# Tuning a minibinder against an IrrE-like domain

Target, an IrrE N-terminal-like domain-containing protein from a bioreactor metagenome: MQRLFDIYEELYGMGVKLYNSGIEYAKSLTIELNGRYAIFIEASAIESMAEEACIIAHEAGHITTGATHYISSPFDLIEKHEHKAFAYSVIRLVPKAELDQAVRRGLSEVWQLADYFNLPEEFMANAIEYYKITSGV

Starting binder, 72 residues: MSLEELLEIAKSIVNIPLAVAKEPAEKGPPSFPNPFGSLNLKFDVPGLTDEEVDKVFDLQNEVMPELKEANQ

The two are predicted to dock like this:
């Protein structure tokens, strides 16, 4: 599955600059300057492609949904923006139709689905919960 | 703007995320799967062209390792 590659191509097509020189205390940093975007990745903090996919999808979520904020923004707004970025990452990394298909094939446990999608178990569990909460929307 | 002016802008923009990231992670924004790492900050610097903005990003990339070491 090439979901991570597709996300990188989308970011490139949007003019987003990607750099491998992040900050020590964060795995990733997104800067919006005058409506243009750069992502700075702390590669030494990323341990797997599964984790990388989650991080990149999350940053792409901030960029594509416009969920960025000033340093002085209220934490309530920051929290809402993080929810939007997470929702985007779930939809891109665990498309509902593919999740339903995997379940129909008999993959019922979180670890089975996480292995099938090549994602961390915690992310997979949160993705499943996301769809349970938003089903019928 | 001159290269020197763009460099000063880049340094200013780098120093704010470095200061924010030094705060204990348990009080950071809620995010899955990266509890330490999702800093997302917006800046406006009037008068920059798109090309100058991209140059500021390139300069941020060049100075960030040096500023991280200086702030250790």
């Amino acid at each position: 599955m090439q979901r991570l590659f597709d996300i990188y191509e989308e970011l490139y097509g949007m003019g987003v600059k990607l750099y491998n020189s992040g900050i020590e205390y964060a795995k990733s940093l997104t800067i919006e300057l005058n409506g243009r975007y750069a992502i700075f990745i702390e590669a030494s903090a990323i341990e797997s492609m599964a984790e990388e996919a989650c991080i990149i999808a999350h940053e792409a979520g901030h960029i594509t949904t416009g969920a960025t904020h000033y340093i002085s923004s209220p934490f309530d707004l920051i929290e809402k923006h993080e929810h939007k970025a997470f929702a985007y990452s779930v939809i891109r990394l665990v498309p509902k139709a593919e999740l339903d298909q995997a379940v129909r094939r008999g993959l019922s446990e979180v670890w089975q689905l996480a292995d099938y999608f090549n994602l961390p178990e915690e992310f997979m569990a949160n993705a499943i919960e996301y769809y349970k909460i938003t089903s019928g929307v | 703007m001159s290269l020197e002016e763009l460099l000063e802008i880049a340094k200013s923009i780098v120093n704010i995320p470095l200061a924010v990231a030094k705060e204990p992670a348990e009080k950071g924004p809620p995010s899955f799967p990266n509890p330490f790492g999702s800093l997302n900050l917006k800046f406006d610097v009037p008068g920059l062209t798109d090309e100058e903005v991209d140059k500021v990003f390139d300069l941020q990339n060049e100075v960030m390792p040096e500023l991280k070491e200086a702030n250790q």

The site centers on an exposed edge of the target's sheet, T30 to N34, which pairs with the binder's strand. The binder's second helix covers the sheet's face around target Y19, I31 and L33, while its first helix reaches target I23, Y25 and I71.

All structures and binding outcomes here are computed, and none has been measured. Each step mutates the parent, the best binder so far.

## 1. F43L/V53Q

Q: The binder's strand residue F43 packs on target I31, and its helical V53 on target L33, N34 and R36. What does F43L/V53Q do?

A: Computed binding goes down. L43 keeps the strand pairing but loses target I31, while Q53 hydrogen-bonds to target N34 but leaves L33. The new bond probably cannot repay the lost nonpolar packing.

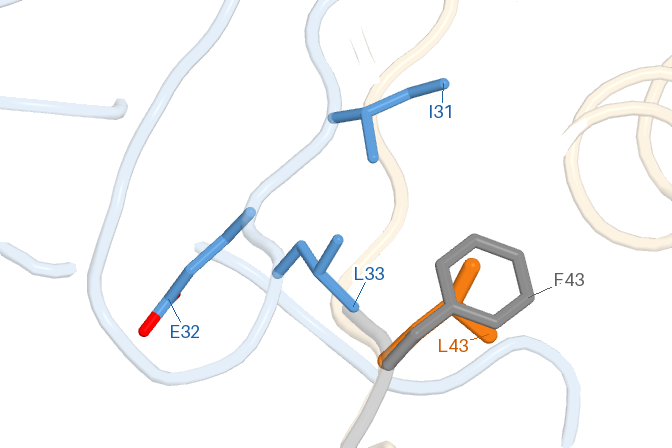
F43L beside target I31, E32 and L33, with the old side chain gray, the new one orange and target residues blue. In every panel, a dashed line is a polar contact in that particular model; the text goes by what most predictions agree on, which may be fewer bonds.

## 2. A21K/K22R/L41H/F57W

Q: Binder A21 and K22 touch target Y25, L41 touches target I71, and F57 sits among target Y19, I31, L33 and A38. How does A21K/K22R/L41H/F57W fare?

A: It falls far behind in the prediction. Binder R22 leaves target Y25, and W57 shifts its contacts from target R36 to K17. Tryptophan may be too bulky here, though the other mutations could contribute.

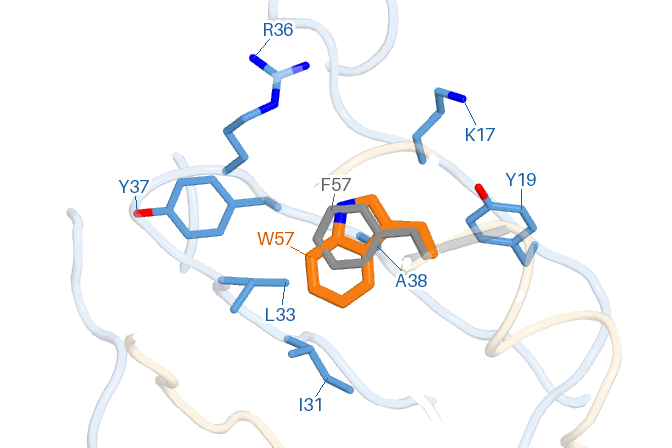
F57W among target K17, Y19, I31, L33, R36, Y37 and A38.

## 3. F32R/L41S

Q: The binder's loop residue F32 has no steady contact, while L41 pairs with target T30 and E32. Does F32R/L41S matter?

A: It is predicted to be neutral, so the parent stays. Binder R32 finds no lasting partner, and S41 keeps the pairing. Those bonds use the backbone, which likely explains why a small side chain suffices.

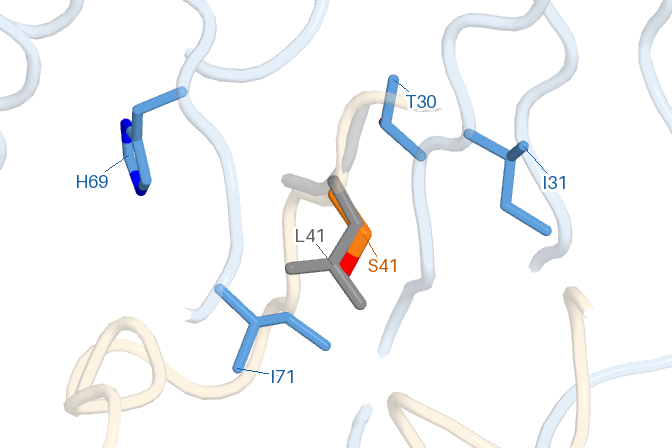
L41S near target T30, I31, H69 and I71.

## 4. I13Y/L41M/D50K/F57E

Q: Binder I13 and F57 cover target I31 and L33, L41 pairs with the sheet, and D50 forms a salt bridge with target R36. What follows from I13Y/L41M/D50K/F57E?

A: The set is computed to be strongly unfavorable, and the binder cannot be placed reliably. Plausibly, E57 puts charge on a nonpolar patch and K50 repels target R36, but neither is tested alone.

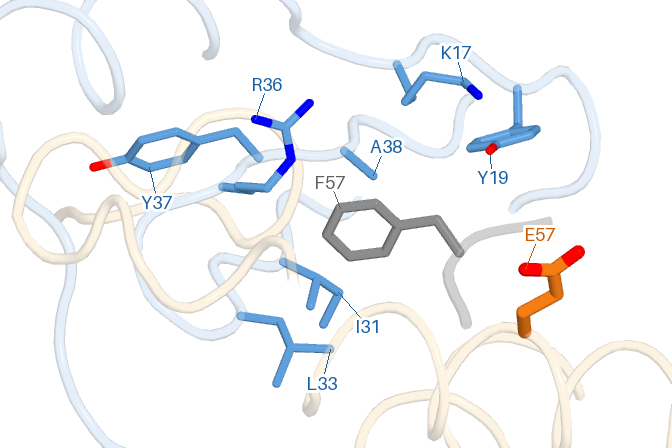
F57E laid onto the parent's pose, with target K17, Y19, I31, L33, R36, Y37 and A38.

## 5. A21V/V53K

Q: Binder A21 rests on target Y25, and V53 on target L33, N34 and R36. What about A21V/V53K?

A: The variant underperforms in silico. V21 still touches target Y25, and K53 adds a hydrogen bond to the target N34 backbone, but binder K22 and D50 lose packing. A long, charged side chain may fit poorly beside target L33 and R36.

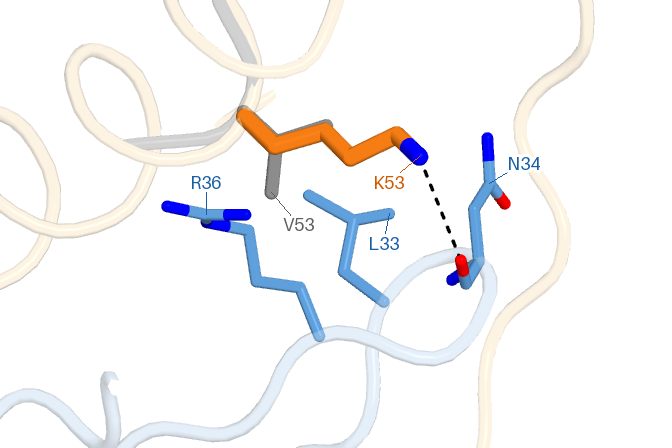
V53K beside target L33, N34 and R36.

## 6. G37H/M64I

Q: Binder G37, in the loop, only grazes target A26 to S28, and M64, in the second helix, packs on target S21, G22, I23 and F40. How does G37H/M64I compare?

A: Computed binding goes up, making this the new parent. H37 forms a backbone hydrogen bond with target K27, and I64 keeps target S21, I23 and F40. The stiffer isoleucine may suit this partly nonpolar patch, though the two mutations' shares are unknown.

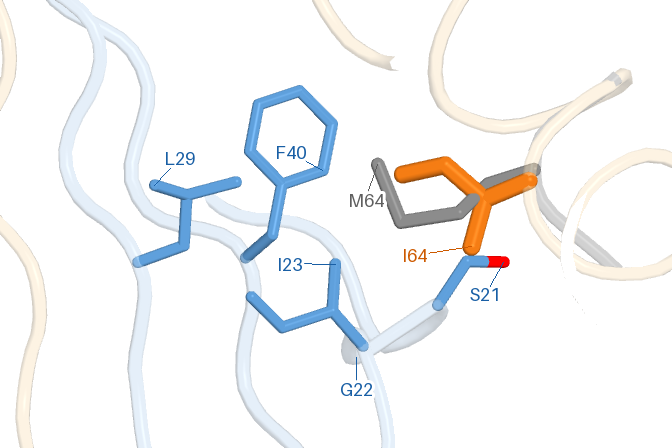
M64I with target S21, G22, I23, L29 and F40.

## 7. P17A/P33Y/S38T/N40T

Q: Binder P17 touches target L29, P33 touches target E82, S38 hydrogen-bonds to target E59, and N40 packs on target H62 and T68. What does P17A/P33Y/S38T/N40T bring?

A: It comes out ahead in the prediction, and all four mutations carry forward. A17 keeps target L29. Y33 packs on target E82, H83 and F86, its backbone bonding to H58, while T38 and T40 both hydrogen-bond to target E59. The loop probably sits better against the target's helices, but no single mutation can take the credit.

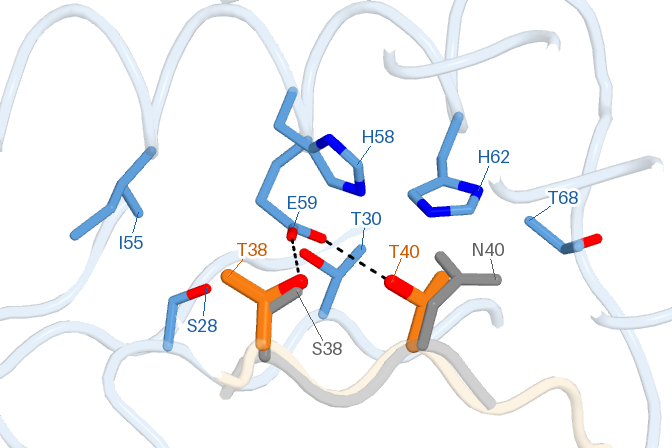
N40T and S38T with target S28, T30, I55, H58, E59, H62 and T68.

## 8. F32P/H37G

Q: Binder F32 now packs on target F86, N126 and E129, and H37 bonds to the target K27 backbone. Does F32P/H37G change things?

A: Computed binding holds level, and the parent stays. P32 hardly reaches the target, yet G37 keeps the backbone bond. Neither original ring seems essential.

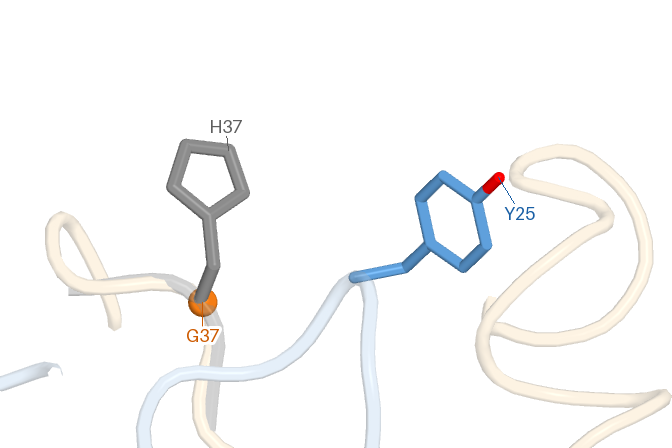
H37G near target Y25.

## 9. N34K/D44F

Q: In the binder's loops, N34 hydrogen-bonds to target E82 and D44 to target Y70. What happens with N34K/D44F?

A: The pair is predicted to be severely deleterious, leaving no dependable model of the complex. Binder N34's bond also disappears in the neutral step 8, so suspicion falls on accommodating lysine or on replacing D44's hydrogen-bonding carboxylate with a bulky ring.

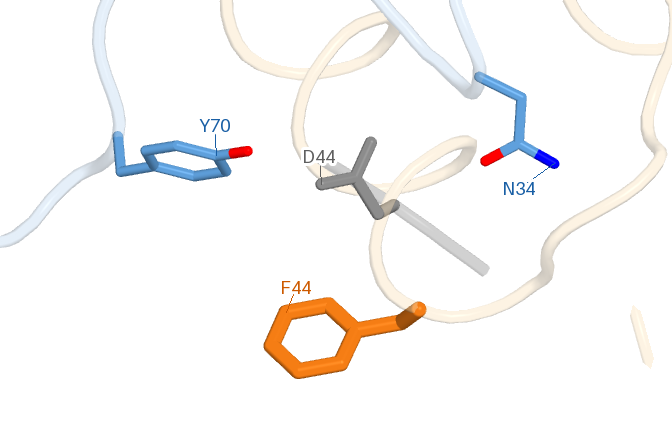
D44F laid onto the parent's pose, near target N34 and Y70.

## 10. A21K/F43N/D54E/K68Y

Q: Binder A21 brushes target Y25, F43 packs on target I31, and D54 and K68 form salt bridges with target R36 and E42, respectively. How does A21K/F43N/D54E/K68Y do?

A: It underperforms in silico. K21 reaches target A26 and L29, and E54 keeps its bridge. However, N43 loses target I31, as leucine does, and Y68 trades target E42 for contacts around E24. Either loss could outweigh the additions.

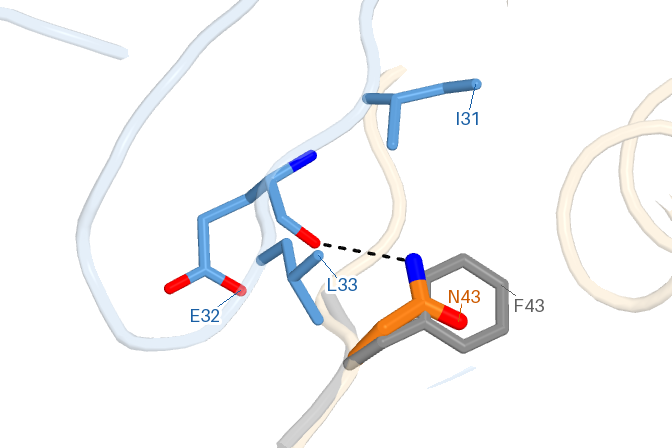
F43N beside target I31, E32 and L33.

## 11. L18S/N34M/L41I/I64V

Q: Binder L18 touches target I23, N34 bonds to target E82, L41 pairs with the sheet, and I64 packs on target S21 and F40. What is the effect of L18S/N34M/L41I/I64V?

A: It is predicted to be neutral and is not kept. S18 nearly loses target I23 and V64 leaves target F40, while M34 gains target C54 and I55 and I41 touches target I71. Gains and losses may cancel.

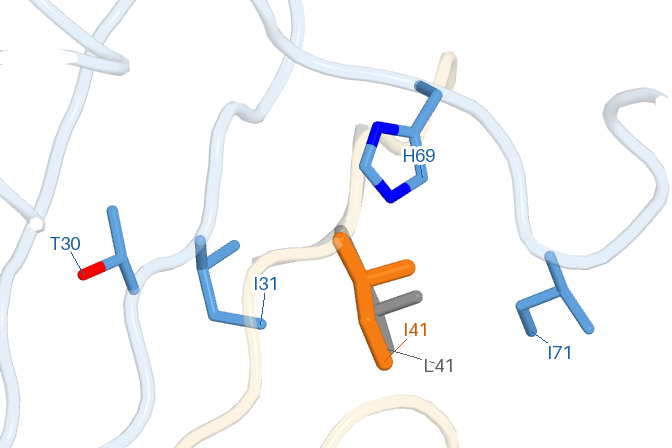
L41I near target T30, I31, H69 and I71.

## 12. V53N/K68W

Q: Binder V53 packs against target L33, and K68 bonds to the target G22 backbone and bridges to E42. Where does V53N/K68W land?

A: It comes out behind in the prediction. N53 hydrogen-bonds to target L33 and N34, while W68 merely packs on target E24. The lost salt bridge may matter, and a polar residue at binder position 53 again accompanies a decline.

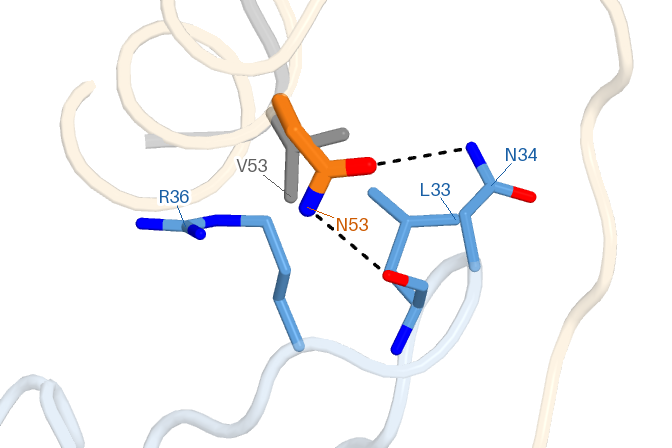
V53N beside target L33, N34 and R36.

## 13. Y33D/H37F/L41N/K68R

Q: Binder Y33 packs on target E82, H83 and F86, H37 and L41 make backbone bonds, and K68 bridges to target E42. What does Y33D/H37F/L41N/K68R do?

A: It ties with the parent in silico and is set aside. D33 touches those same helical residues, F37 and N41 keep their backbone bonds, and R68 preserves the bridge. Positive charge at binder position 68 seems to matter more than exact shape.

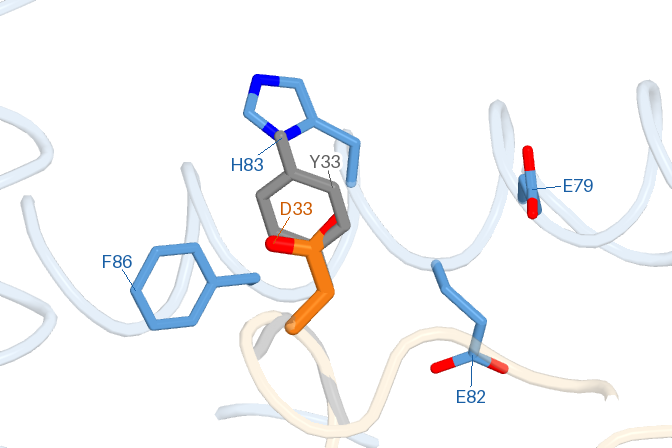
Y33D with target E79, E82, H83 and F86.

## 14. T40I/Q72R

Q: Binder T40 hydrogen-bonds to target E59, and the terminal Q72 to target E24. How does T40I/Q72R compare?

A: Computed binding is about the same, so the parent remains. I40 loses the bond but still packs on target T30, H62 and T68, and R72 forms a salt bridge with target E24. The hydroxyl may be dispensable, or the bridge may compensate.

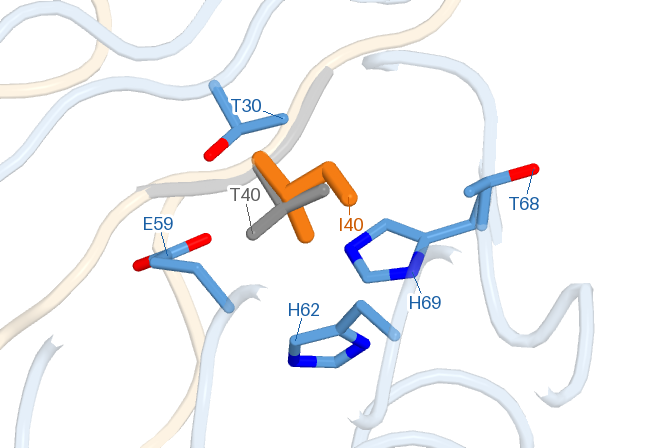
T40I among target T30, E59, H62, T68 and H69.

## 15. K27R/K42Q/I64V/Q72L

Q: Binder K27 skims target F75, K42 lies on target E32, H69 and Y70, I64 touches target S21 and F40, and Q72 bonds to target E24. What comes of K27R/K42Q/I64V/Q72L?

A: The combination is computed to be unfavorable. R27 and L72 make only glancing contact, V64 leaves target F40, and Q42 adds hydrogen bonds to target T68 and Y70. Since step 11 tolerates V64 and the loss of Q72's bond, removing positive charge beside target E32 is a possible cause.

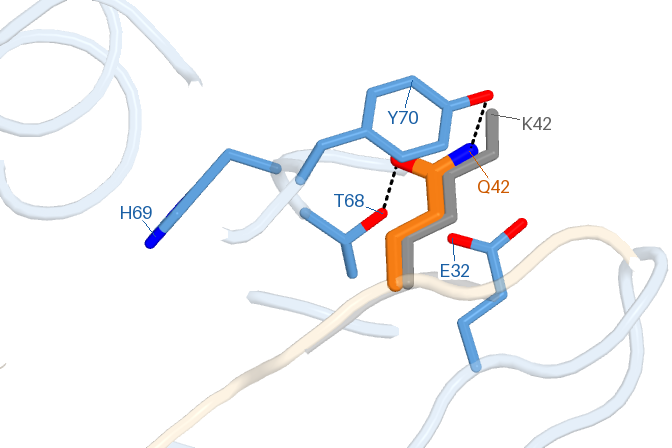
K42Q with target E32, T68, H69 and Y70.

## 16. L18R/T40N

Q: Binder L18 packs on target I23, and T40 bonds to target E59. What does L18R/T40N yield?

A: The predicted effect is neutral, and the parent stays. R18 adds a salt bridge to target E24, though binder D58 loses its bridge to target K17. N40 exchanges the target E59 bond for one to H69, so these polar contacts may simply balance.

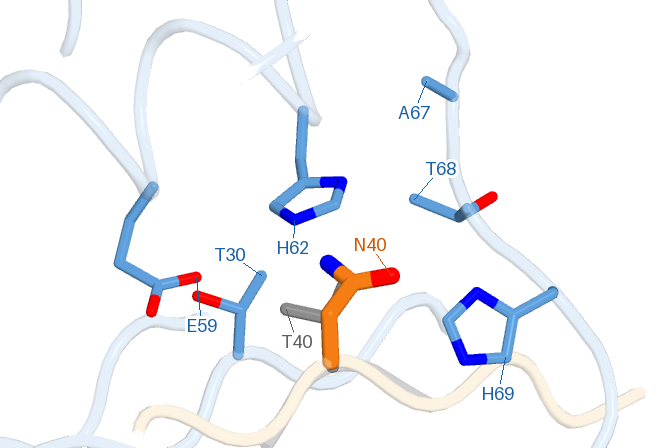
T40N with target T30, E59, H62, A67, T68 and H69.

## What the target wants

The best design comes from step 7 and carries P17A/P33Y/G37H/S38T/N40T/M64I. It far outperforms the starting binder in silico, with a confidently predicted interface.

Final binder: MSLEELLEIAKSIVNIALAVAKEPAEKGPPSFYNPFHTLTLKFDVPGLTDEEVDKVFDLQNEVIPELKEANQ

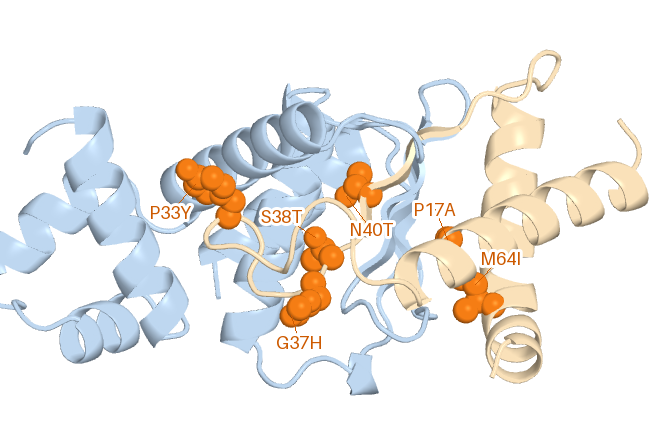
The final complex, with the target pale blue, the binder pale orange and side chains that differ from the start as orange spheres.

The predictions favor a binder strand, positions 39 to 43, paired with the target's sheet edge, and nonpolar cover for target I31 and L33 from binder I13, F43, V53 and F57. Around that core, they favor keeping acidic D50 and D54 by target R36, D44 by target Y70, K42 by target E32, and lysine or arginine at 68 by target E42.

The predicted gains come with isoleucine at binder position 64 and a loop seated against the target's helices, with T38 bonding to target E59. Binder positions 18, 32, 33, 37, 40 and 41 accept varied side chains.

Since mutations always come in groups, the warnings are inferences: avoid polar residues at binder position 53, smaller ones at 43, tryptophan or glutamate at 57, aromatics at 68, and the N34K/D44F pair. Extra hydrogen bonds offer no guarantee of better predicted binding when packing or charge pairing is lost.